# Tuning an antibody Fv against a PadR family regulator

The starting design is an antibody Fv that sits on the strands and neighbouring loops of a PadR family transcriptional regulator from Hungatella.

Target sequence: MKYNKELLKGTTPMLVLTLLSTKDMYGYEIIKKMEEISNYSLSVKQGSLYPILHNLEEDGCLVAYWEETNSDRKKKFYHITDLGLKKLDYLINEWNHYSESIYSVINRKKIYD

Starting design: VH: QVQLQESGAELVRPGASVKLSCKASGYTYTGTSSNWVKQRPGQGLEWIGNISIDDGKTNYNQKFKDKATLTVDKSSNTAYIQLSSPTSEDSAVYYCTRRQGAKIYWGQGTTLTVSA VL: DIQLTQSPALMSASPGEKVTMTCSASSSVSLFYWYQQKPRSSPKPWIYLGSLLASGVPARFSGSGSGTSYSLTISSMEAEDAATYYCQQLYSYPYTFGGGTKLELK

Structure prediction before any mutation:
């Protein structure tokens, strides 16, 4: 299923911060984990992901570092900062309120009270 | 959070092999290594080496390659350092550390005293 | 081996003074750490990745730098800040430490 680009664009920063709140990851790992957790219903291409990571880093929400993986190549890992965790809390709260409001409008015909 | 619990203080005679331990508990990542650090009284810190918890692969500081042997018991998440033929130069506090992502965790240290 | 050179080896500061100490690497590193150690205590993680304060570290501390040059700054010295500070790189084997900067209350 192909989601509307604006809906995907608006939610991807929240999803990235959520994944990084569990542990530090490099870009490809973020993509693969997002696919796994969503049962492959969500997919973010590298071309869409890396600008988001860059913006989050510039905003102070992430810090990057280089580390070798088992493949002996150094990879760029991202660590979520305290500011990033605060932004994540804000984004999740905003999404919860937004989604509740949308649901209320969509289903008002089914509620007489 | 990871907690690193090191074995208790040791007093040994020169030449008597000694083995120190470091048990990790709490949420541990896969693919991490336990590191060992030496500090002599009033001196700085020296990295001895590390050992991968998952597969036992070791990396040694060349200075300690003939002195220290690192081993691991994966099932108990415990790392060990064995010091061969201890001398007074080996009297020190030995720390274990573990890095998980950006964060690094330290044990409380084990004091080794090699008596004359 | 990457050499880490801390400067100065020894310094004093009065309460309220700004304190800055440095750690220079012989080649570029990115996994860079600062530790605080008080007598008869283990080293405590103080600043991660050159700039991120460890839990419980007062906001008067800051870390800056990248590559081969890193610094630790205390904006206003307090008595409890007297300690020895070590830097370490975990970028390339062997994972070397700096020689330490001993900070004393004047």
């Amino acid at each position: 299923m192909k989601y509307n680009k604006e809906l995907l664009k608006g939610t991807t920063p929240m999803l990235v911060l959520t994944l990084l709140s569990t542990k530090d990851m490099y870009g490809y790992e973020i993509i693969k984990k997002m696919e796994e957790i969503s049962n492959y219903s969500l997919s973010v291409k590298q071309g869409s992901l890396y600008p988001i990571l860059h913006n989050l880093e510039e905003d102070g929400c992430l810090v990057a570092y280089w580390e070798e993986t088992n493949s002996d190549r150094k990879k760029k890992f991202y660590h979520i900062t305290d500011l990033g965790l605060k932004k994540l809390d804000y984004l999740i709260n905003e999404w919860n309120h937004y989604s509740e409001s949308i649901y209320s409008v969509i289903n008002r015909k089914k509620i007489y009270d | 959070q990871v907690q690193l619990q090191e074995s208790g203080a040791e007093l040994v005679r020169p030449g008597a092999s000694v083995k120190l331990s470091c048990k990790a508990s709490g949420y541990t990542y896969t693919g991490t290594s336990s590191n060992w650090v030496k500090q002599r009284p009033g001196q700085g810190l020296e990295w001895i080496g590390n050992i991968s918890i998952d597969d036992g692969k070791t990396n040694y500081n060349q200075k300690f390659k003939d002195k220290a042997t690192l081993t691991v018991d994966k099932s108990s998440n415990t790392a060990y350092i064995q010091l061969s033929s201890p001398t007074s130069e080996d009297s020190a506090v030995y720390y274990c550390t573990r890095r998980q992502g950006a964060k690094i965790y330290w044990g409380q240290g084990t004091t080794l005293t090699v008596s004359a | 081996d990457i050499q880490l050179t801390q400067s100065p080896a020894l310094m004093s500061a009065s309460p309220g003074e700004k304190v800055t100490m440095t750690c220079s690497a012989s080649s570029s590193v990115s996994l860079f750490y600062w530790y605080q150690q008080k007598p008869r205590s283990s080293p405590k993680p103080w600043i991660y990745l050159g700039s991120l304060l460890a839990s419980g570290v007062p906001a008067r501390f800051s870390g800056s730098g990248s590559g081969t040059s890193y610094s630790l700054t205390i904006s206003s010295m307090e008595a409890e800040d007297a300690a020895t500070y070590y830097c370490q790189q975990l970028y390339s084997y062997p994972y070397t430490f700096g020689g330490g900067t001993k900070l004393e209350l004047k």

Residues are numbered sequentially along each chain, and the antibody's are marked heavy or light. Heavy Arg99 forms a salt bridge with target Glu67, while heavy Ala102 rests against target His79 and hydrogen-bonds through its backbone to target Asp24. Heavy Tyr29 leans on target Lys23. The light chain covers target Val63, Tyr65, Trp66 and Lys74.

However plausible they seem, the structures and binding effects here are all computed, not measured. Each design is made from the baseline, the best design so far, and compared with it.

## Design 1

Which way does affinity move with heavy Gly101→Leu and light Leu31→Ile?

Sharply downward, by prediction. In the baseline, heavy Gly101 in CDR-H3 grazes target Asp24 and Tyr65, and light Leu31 in CDR-L1 lies against that same tyrosine. The variant cannot be placed reliably on the target. Leucine may crowd the space around the glycine's position, but the branched isoleucine could also contribute. Neither is kept.

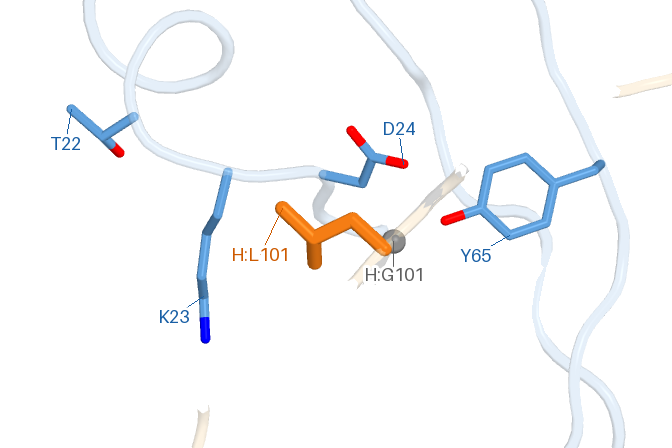
Heavy Gly101→Leu is overlaid on the earlier pose, with the old residue gray, the new one orange and target Thr22, Lys23, Asp24 and Tyr65 blue. Here and below, any dashes link polar atoms that lie close in one sampled model; a bond that most other predictions lack is treated as absent in the text.

## Design 2

True or false: compared with the baseline, heavy Arg99→Val changes binding very little?

False; predicted binding deteriorates greatly. This CDR-H3 arginine pairs with target Glu67, whereas valine is short and uncharged, and no dependable complex emerges. Because the mutation stands alone, it suggests that the salt bridge is an anchor. The baseline stands.

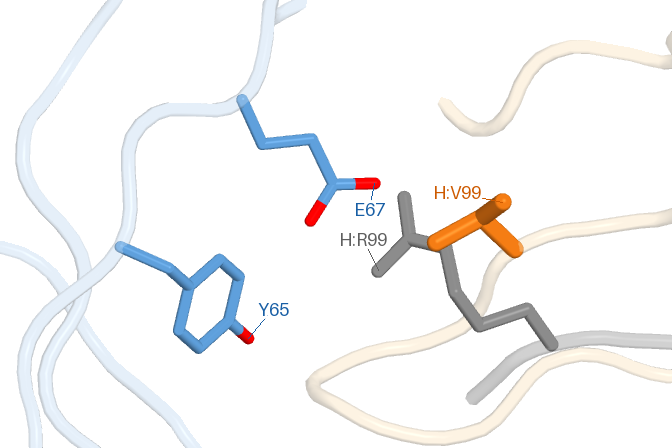
Heavy Arg99→Val is shown with target Tyr65 and Glu67.

## Design 3

Do heavy Gly101→Arg and light Ser30→Ile disrupt association with the target?

Yes, modelled association is severely disrupted. In the baseline, the glycine sits close to target Asp24 and Tyr65, and the CDR-L1 serine hydrogen-bonds to the backbone of target Trp66. The variant finds no convincing position and is dropped. Arginine's bulk may outweigh any attraction to the aspartate, and isoleucine has no hydroxyl to offer, so either could be responsible.

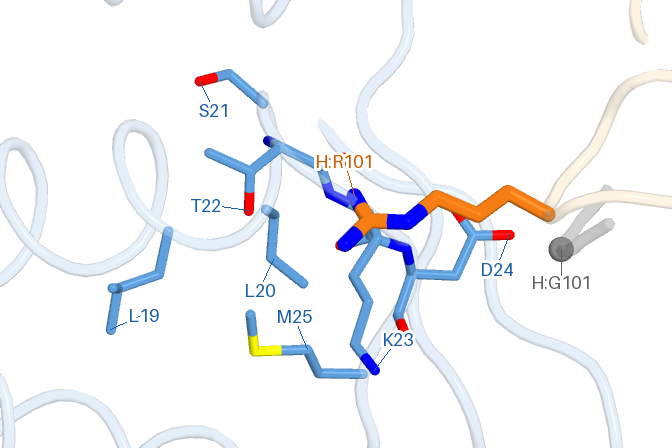
Heavy Gly101→Arg is overlaid on the earlier pose beside target Leu19 through Met25.

## Design 4

Is the binder improved by heavy Arg99→Trp and light Leu31→Phe?

It appears not; computed binding is far worse. Tryptophan cannot reproduce arginine's charge pairing with target Glu67, and phenylalanine puts a rigid ring where leucine meets target Tyr65. The new contacts are too uncertain to describe. A lost salt bridge would fit Design 2, though the ring may add to the damage. Both are discarded.

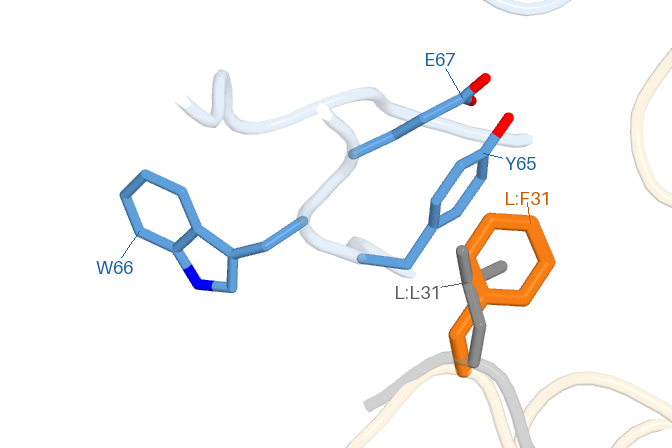
Light Leu31→Phe is overlaid on the earlier pose near target Tyr65, Trp66 and Glu67.

## Design 5

In which direction do heavy Ser52→Tyr and heavy Arg99→Lys move affinity?

Upward, in the prediction, and both join the baseline. Lysine keeps the positive charge and the salt bridge to target Glu67. In CDR-H2, heavy Tyr52 brushes target Glu68 and Asn70, where serine has no lasting contact. Hydrogen bonds also appear elsewhere: heavy Asp55 to target Asn70, heavy Lys57 to that residue's backbone, and light Tyr48 to target His79. This wider network may explain the gain, which cannot be assigned to either mutation alone.

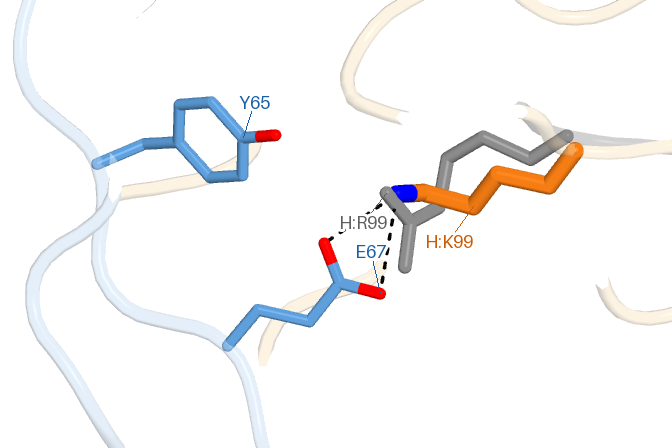
Heavy Arg99→Lys appears with target Tyr65 and Glu67.

## Design 6

True or false: light Ser51→Lys and light Ala54→Thr make little difference to binding?

False; predicted binding improves, and both carry forward. Neither original CDR-L2 residue touches the target consistently. Light Lys51 now lies against target Val63, probably using the hydrocarbon part of its long side chain, while light Thr54 still has no regular partner. The added packing is a reasonable explanation, although lysine is not tested alone.

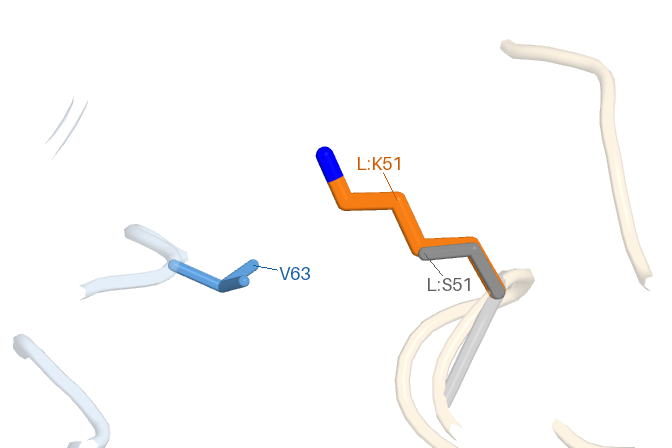
Light Ser51→Lys is shown beside target Val63.

## Design 7

Is association disrupted by heavy Lys103→Ile, light Ser30→Asp and light Phe32→Val?

No, it is predicted to strengthen, and all three enter the baseline. Light Ser30 by now only skims target Tyr65 and Trp66, whereas aspartate nestles against Trp66 and hydrogen-bonds to its backbone. A carboxylate is well suited to accepting such a bond. Heavy Ile103 in CDR-H3 rests on target His79 as lysine does, but without the charge. Light position 32 makes no steady contact either way. Their separate contributions are unresolved.

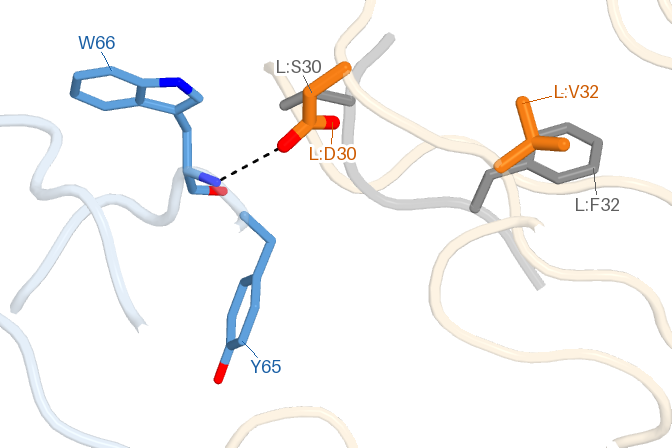
Light Ser30→Asp and light Phe32→Val appear with target Tyr65 and Trp66.

## Design 8

Do heavy Gly101→Ser and light Ser92→Lys improve the binder?

Apparently not; modelled binding worsens, and neither is kept. Heavy Ser101 presses on target Asp24 and hydrogen-bonds to its backbone, where glycine makes only glancing contact. In CDR-L3, light position 92 grazes target Lys74 before and after. The added contacts do not explain the loss. Perhaps the loop needs glycine's flexibility, or the two lysines repel each other.

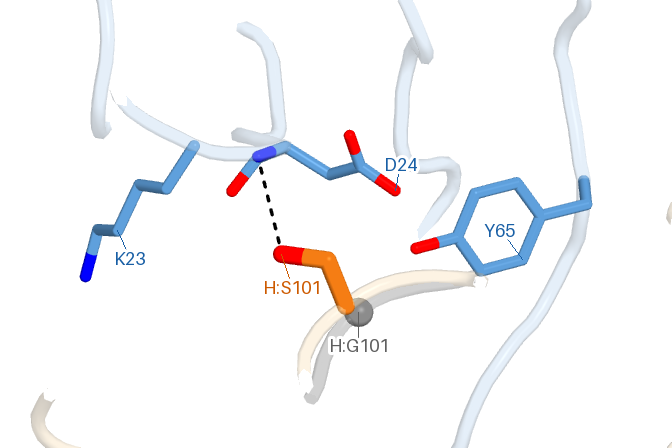
Heavy Gly101→Ser is drawn with target Lys23, Asp24 and Tyr65.

## Design 9

Where does affinity go with light Leu31→Asn?

Computed affinity rises, and asparagine joins the baseline. Leucine sits against target Tyr65, while asparagine hardly reaches it, so packing does not account for the gain. A small polar residue may be more comfortable here if the site is partly exposed to water.

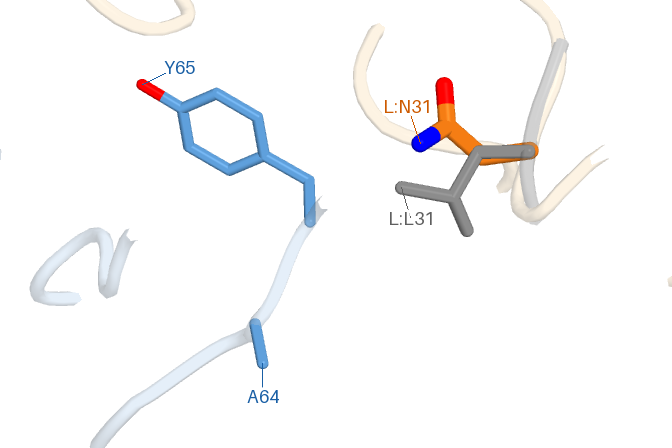
Light Leu31→Asn is shown with target Ala64 and Tyr65.

## Design 10

True or false: heavy Lys99→Tyr and light Asn31→Tyr leave binding much as it is?

False; predicted binding falls steeply, and the baseline stands. The mutations remove the positive partner of target Glu67 and put a large ring where asparagine skims target Tyr65. No trustworthy arrangement of the complex results. As in Design 4, lost charge and added bulk are both plausible causes.

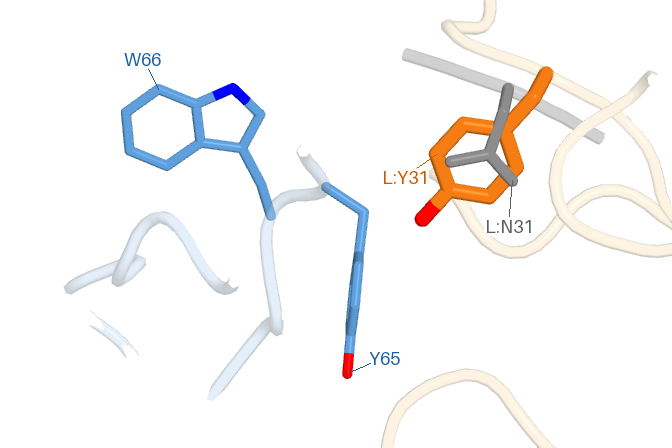
Light Asn31→Tyr appears beside target Tyr65 and Trp66.

## Design 11

Does heavy Ala102→Asp disrupt association with the target?

Yes, and the predicted disruption is large. In the baseline, this CDR-H3 alanine hydrogen-bonds through its backbone to target Asp24 and Tyr65 and tucks against target Tyr65 and His79. With aspartate, the Fv has no reliable placement. A larger, charged group probably fits poorly against those rings, especially near the target's own aspartate. Alanine stays.

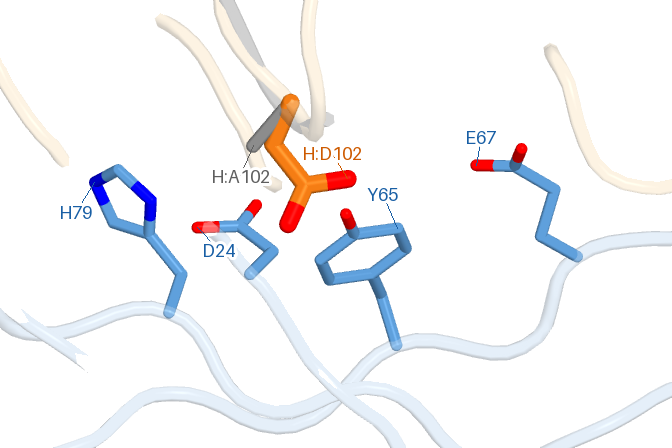
Heavy Ala102→Asp is overlaid on the earlier pose among target Asp24, Tyr65, Glu67 and His79.

## Design 12

Is the binder better with heavy Gly101→Ala and light Tyr91→Leu?

It seems not; expected binding weakens, and both are dropped. Light Tyr91 in CDR-L3 lies against target Trp66 and Lys74, and its backbone hydrogen-bonds to the lysine. Leucine only brushes the two. Heavy Ala101 meets target Asp24 more fully than glycine does, but heavy Ile103 loses its contact with target His79. The missing aromatic ring, a shifted CDR-H3, or both may be responsible.

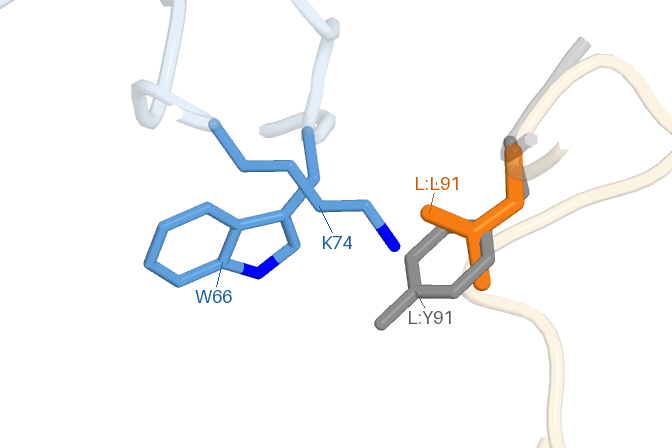
Light Tyr91→Leu is drawn with target Trp66 and Lys74.

## Design 13

Which way does light Ser92→Val move affinity?

Nowhere much; predicted affinity stays about level. In this baseline, serine hydrogen-bonds to target Lys74. Valine merely grazes target Glu68 and Lys74, while heavy Tyr52 gains a hydrogen bond to the backbone of target Glu68. The loss and gain may offset each other. Serine is retained.

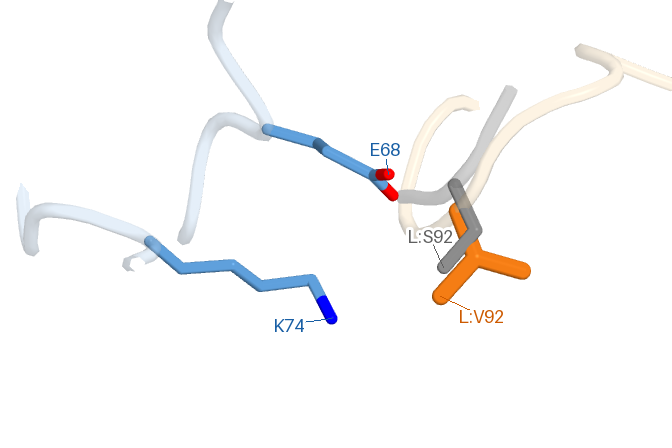
Light Ser92→Val is shown with target Glu68 and Lys74.

## Design 14

True or false: light Asp30→Phe and light Leu49→Ile hardly alter binding?

False; computed binding deteriorates greatly, and neither is kept. Phenylalanine lies against target Tyr65 and Trp66 but gives up aspartate's hydrogen bond to the Trp66 backbone. In CDR-L2, isoleucine covers target Val63, Tyr65 and His79, as leucine does. Light Tyr91 trades its backbone hydrogen bond to target Lys74 for one to the backbone of target Glu68, and the backbone of heavy Thr30 gains one to target Lys23. This suggests a shifted, less favorable fit, to which either mutation could contribute.

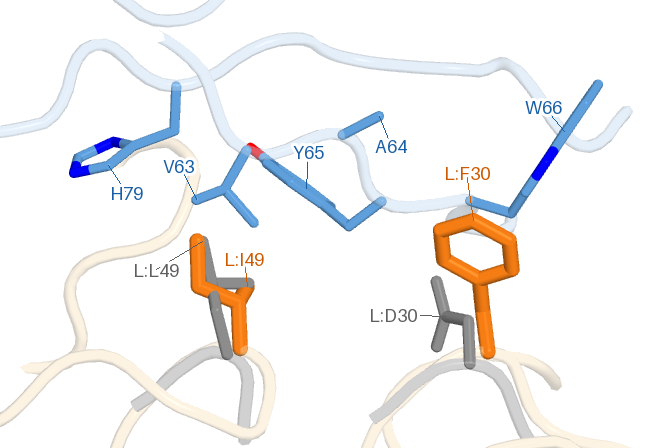
Light Leu49→Ile and light Asp30→Phe appear with target Val63, Tyr65, Trp66 and His79.

## Design 15

Does heavy Tyr27→Phe disrupt association?

No, modelled association is essentially unaffected. Neither residue at this CDR-H1 position has a lasting target contact, so the lost hydroxyl probably matters little. The baseline keeps tyrosine.

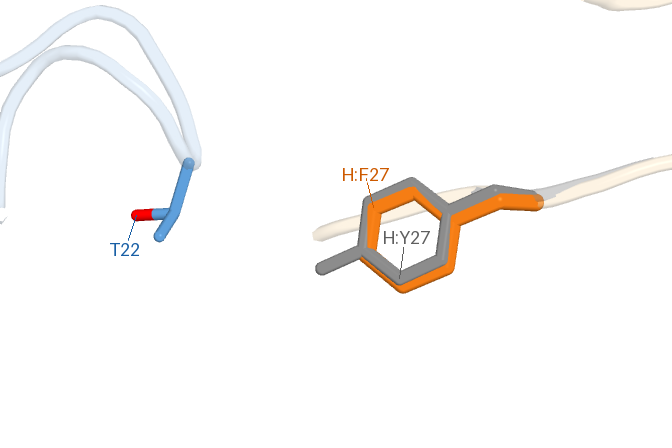
Heavy Tyr27→Phe is drawn with target Thr22.

## The resulting design

Design 9 is the best overall, with far better predicted binding than the start and a confidently modelled interface.

Its sequence: VH: QVQLQESGAELVRPGASVKLSCKASGYTYTGTSSNWVKQRPGQGLEWIGNIYIDDGKTNYNQKFKDKATLTVDKSSNTAYIQLSSPTSEDSAVYYCTRKQGAIIYWGQGTTLTVSA VL: DIQLTQSPALMSASPGEKVTMTCSASSSVDNVYWYQQKPRSSPKPWIYLGKLLTSGVPARFSGSGSGTSYSLTISSMEAEDAATYYCQQLYSYPYTFGGGTKLELK

It carries heavy Ser52→Tyr, Arg99→Lys and Lys103→Ile, together with light Ser30→Asp, Leu31→Asn, Phe32→Val, Ser51→Lys and Ala54→Thr.

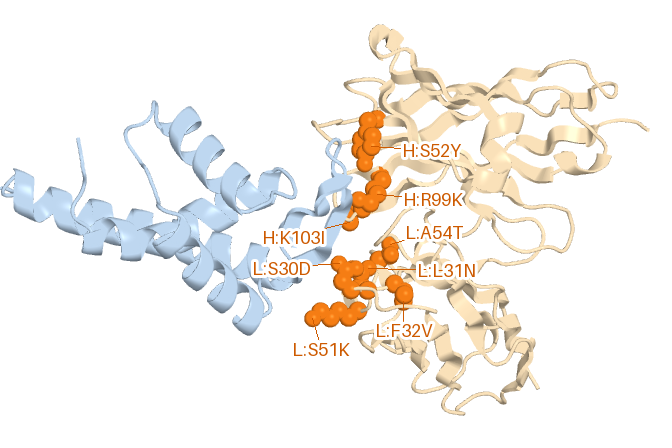
The whole final complex shows the target in pale blue, the binder in pale orange and the side chains that differ from the start as orange spheres.

## What this target wants

In CDR-H3, the predictions favor a long, positive side chain at heavy 99 for target Glu67, and a small, uncharged alanine at heavy 102 against target Tyr65 and His79. Glycine is the safest choice at heavy 101, although its replacements are only tested alongside other mutations. In CDR-H2, polar heavy Asp55 and Lys57 engage target Asn70, and the lysine also pairs with target Asp72.

In the light chain, the favored design has a hydrogen-bond acceptor at 30 for the backbone of target Trp66, a small polar residue at 31, and an aromatic ring at 91 against target Trp66 and Lys74. Light Tyr48, Leu49, Lys51 and Leu52, with heavy Ile103, supply packing across target Val63, Tyr65 and His79. Light 92 tolerates valine, and heavy 27 phenylalanine.

The predictions argue most directly against losing the charge at heavy 99 or placing aspartate at heavy 102. Less certainly, because the evidence comes from paired mutations, they disfavor enlarging heavy 101, putting bulky hydrophobic or aromatic residues at light 30 or 31, and removing the ring at light 91.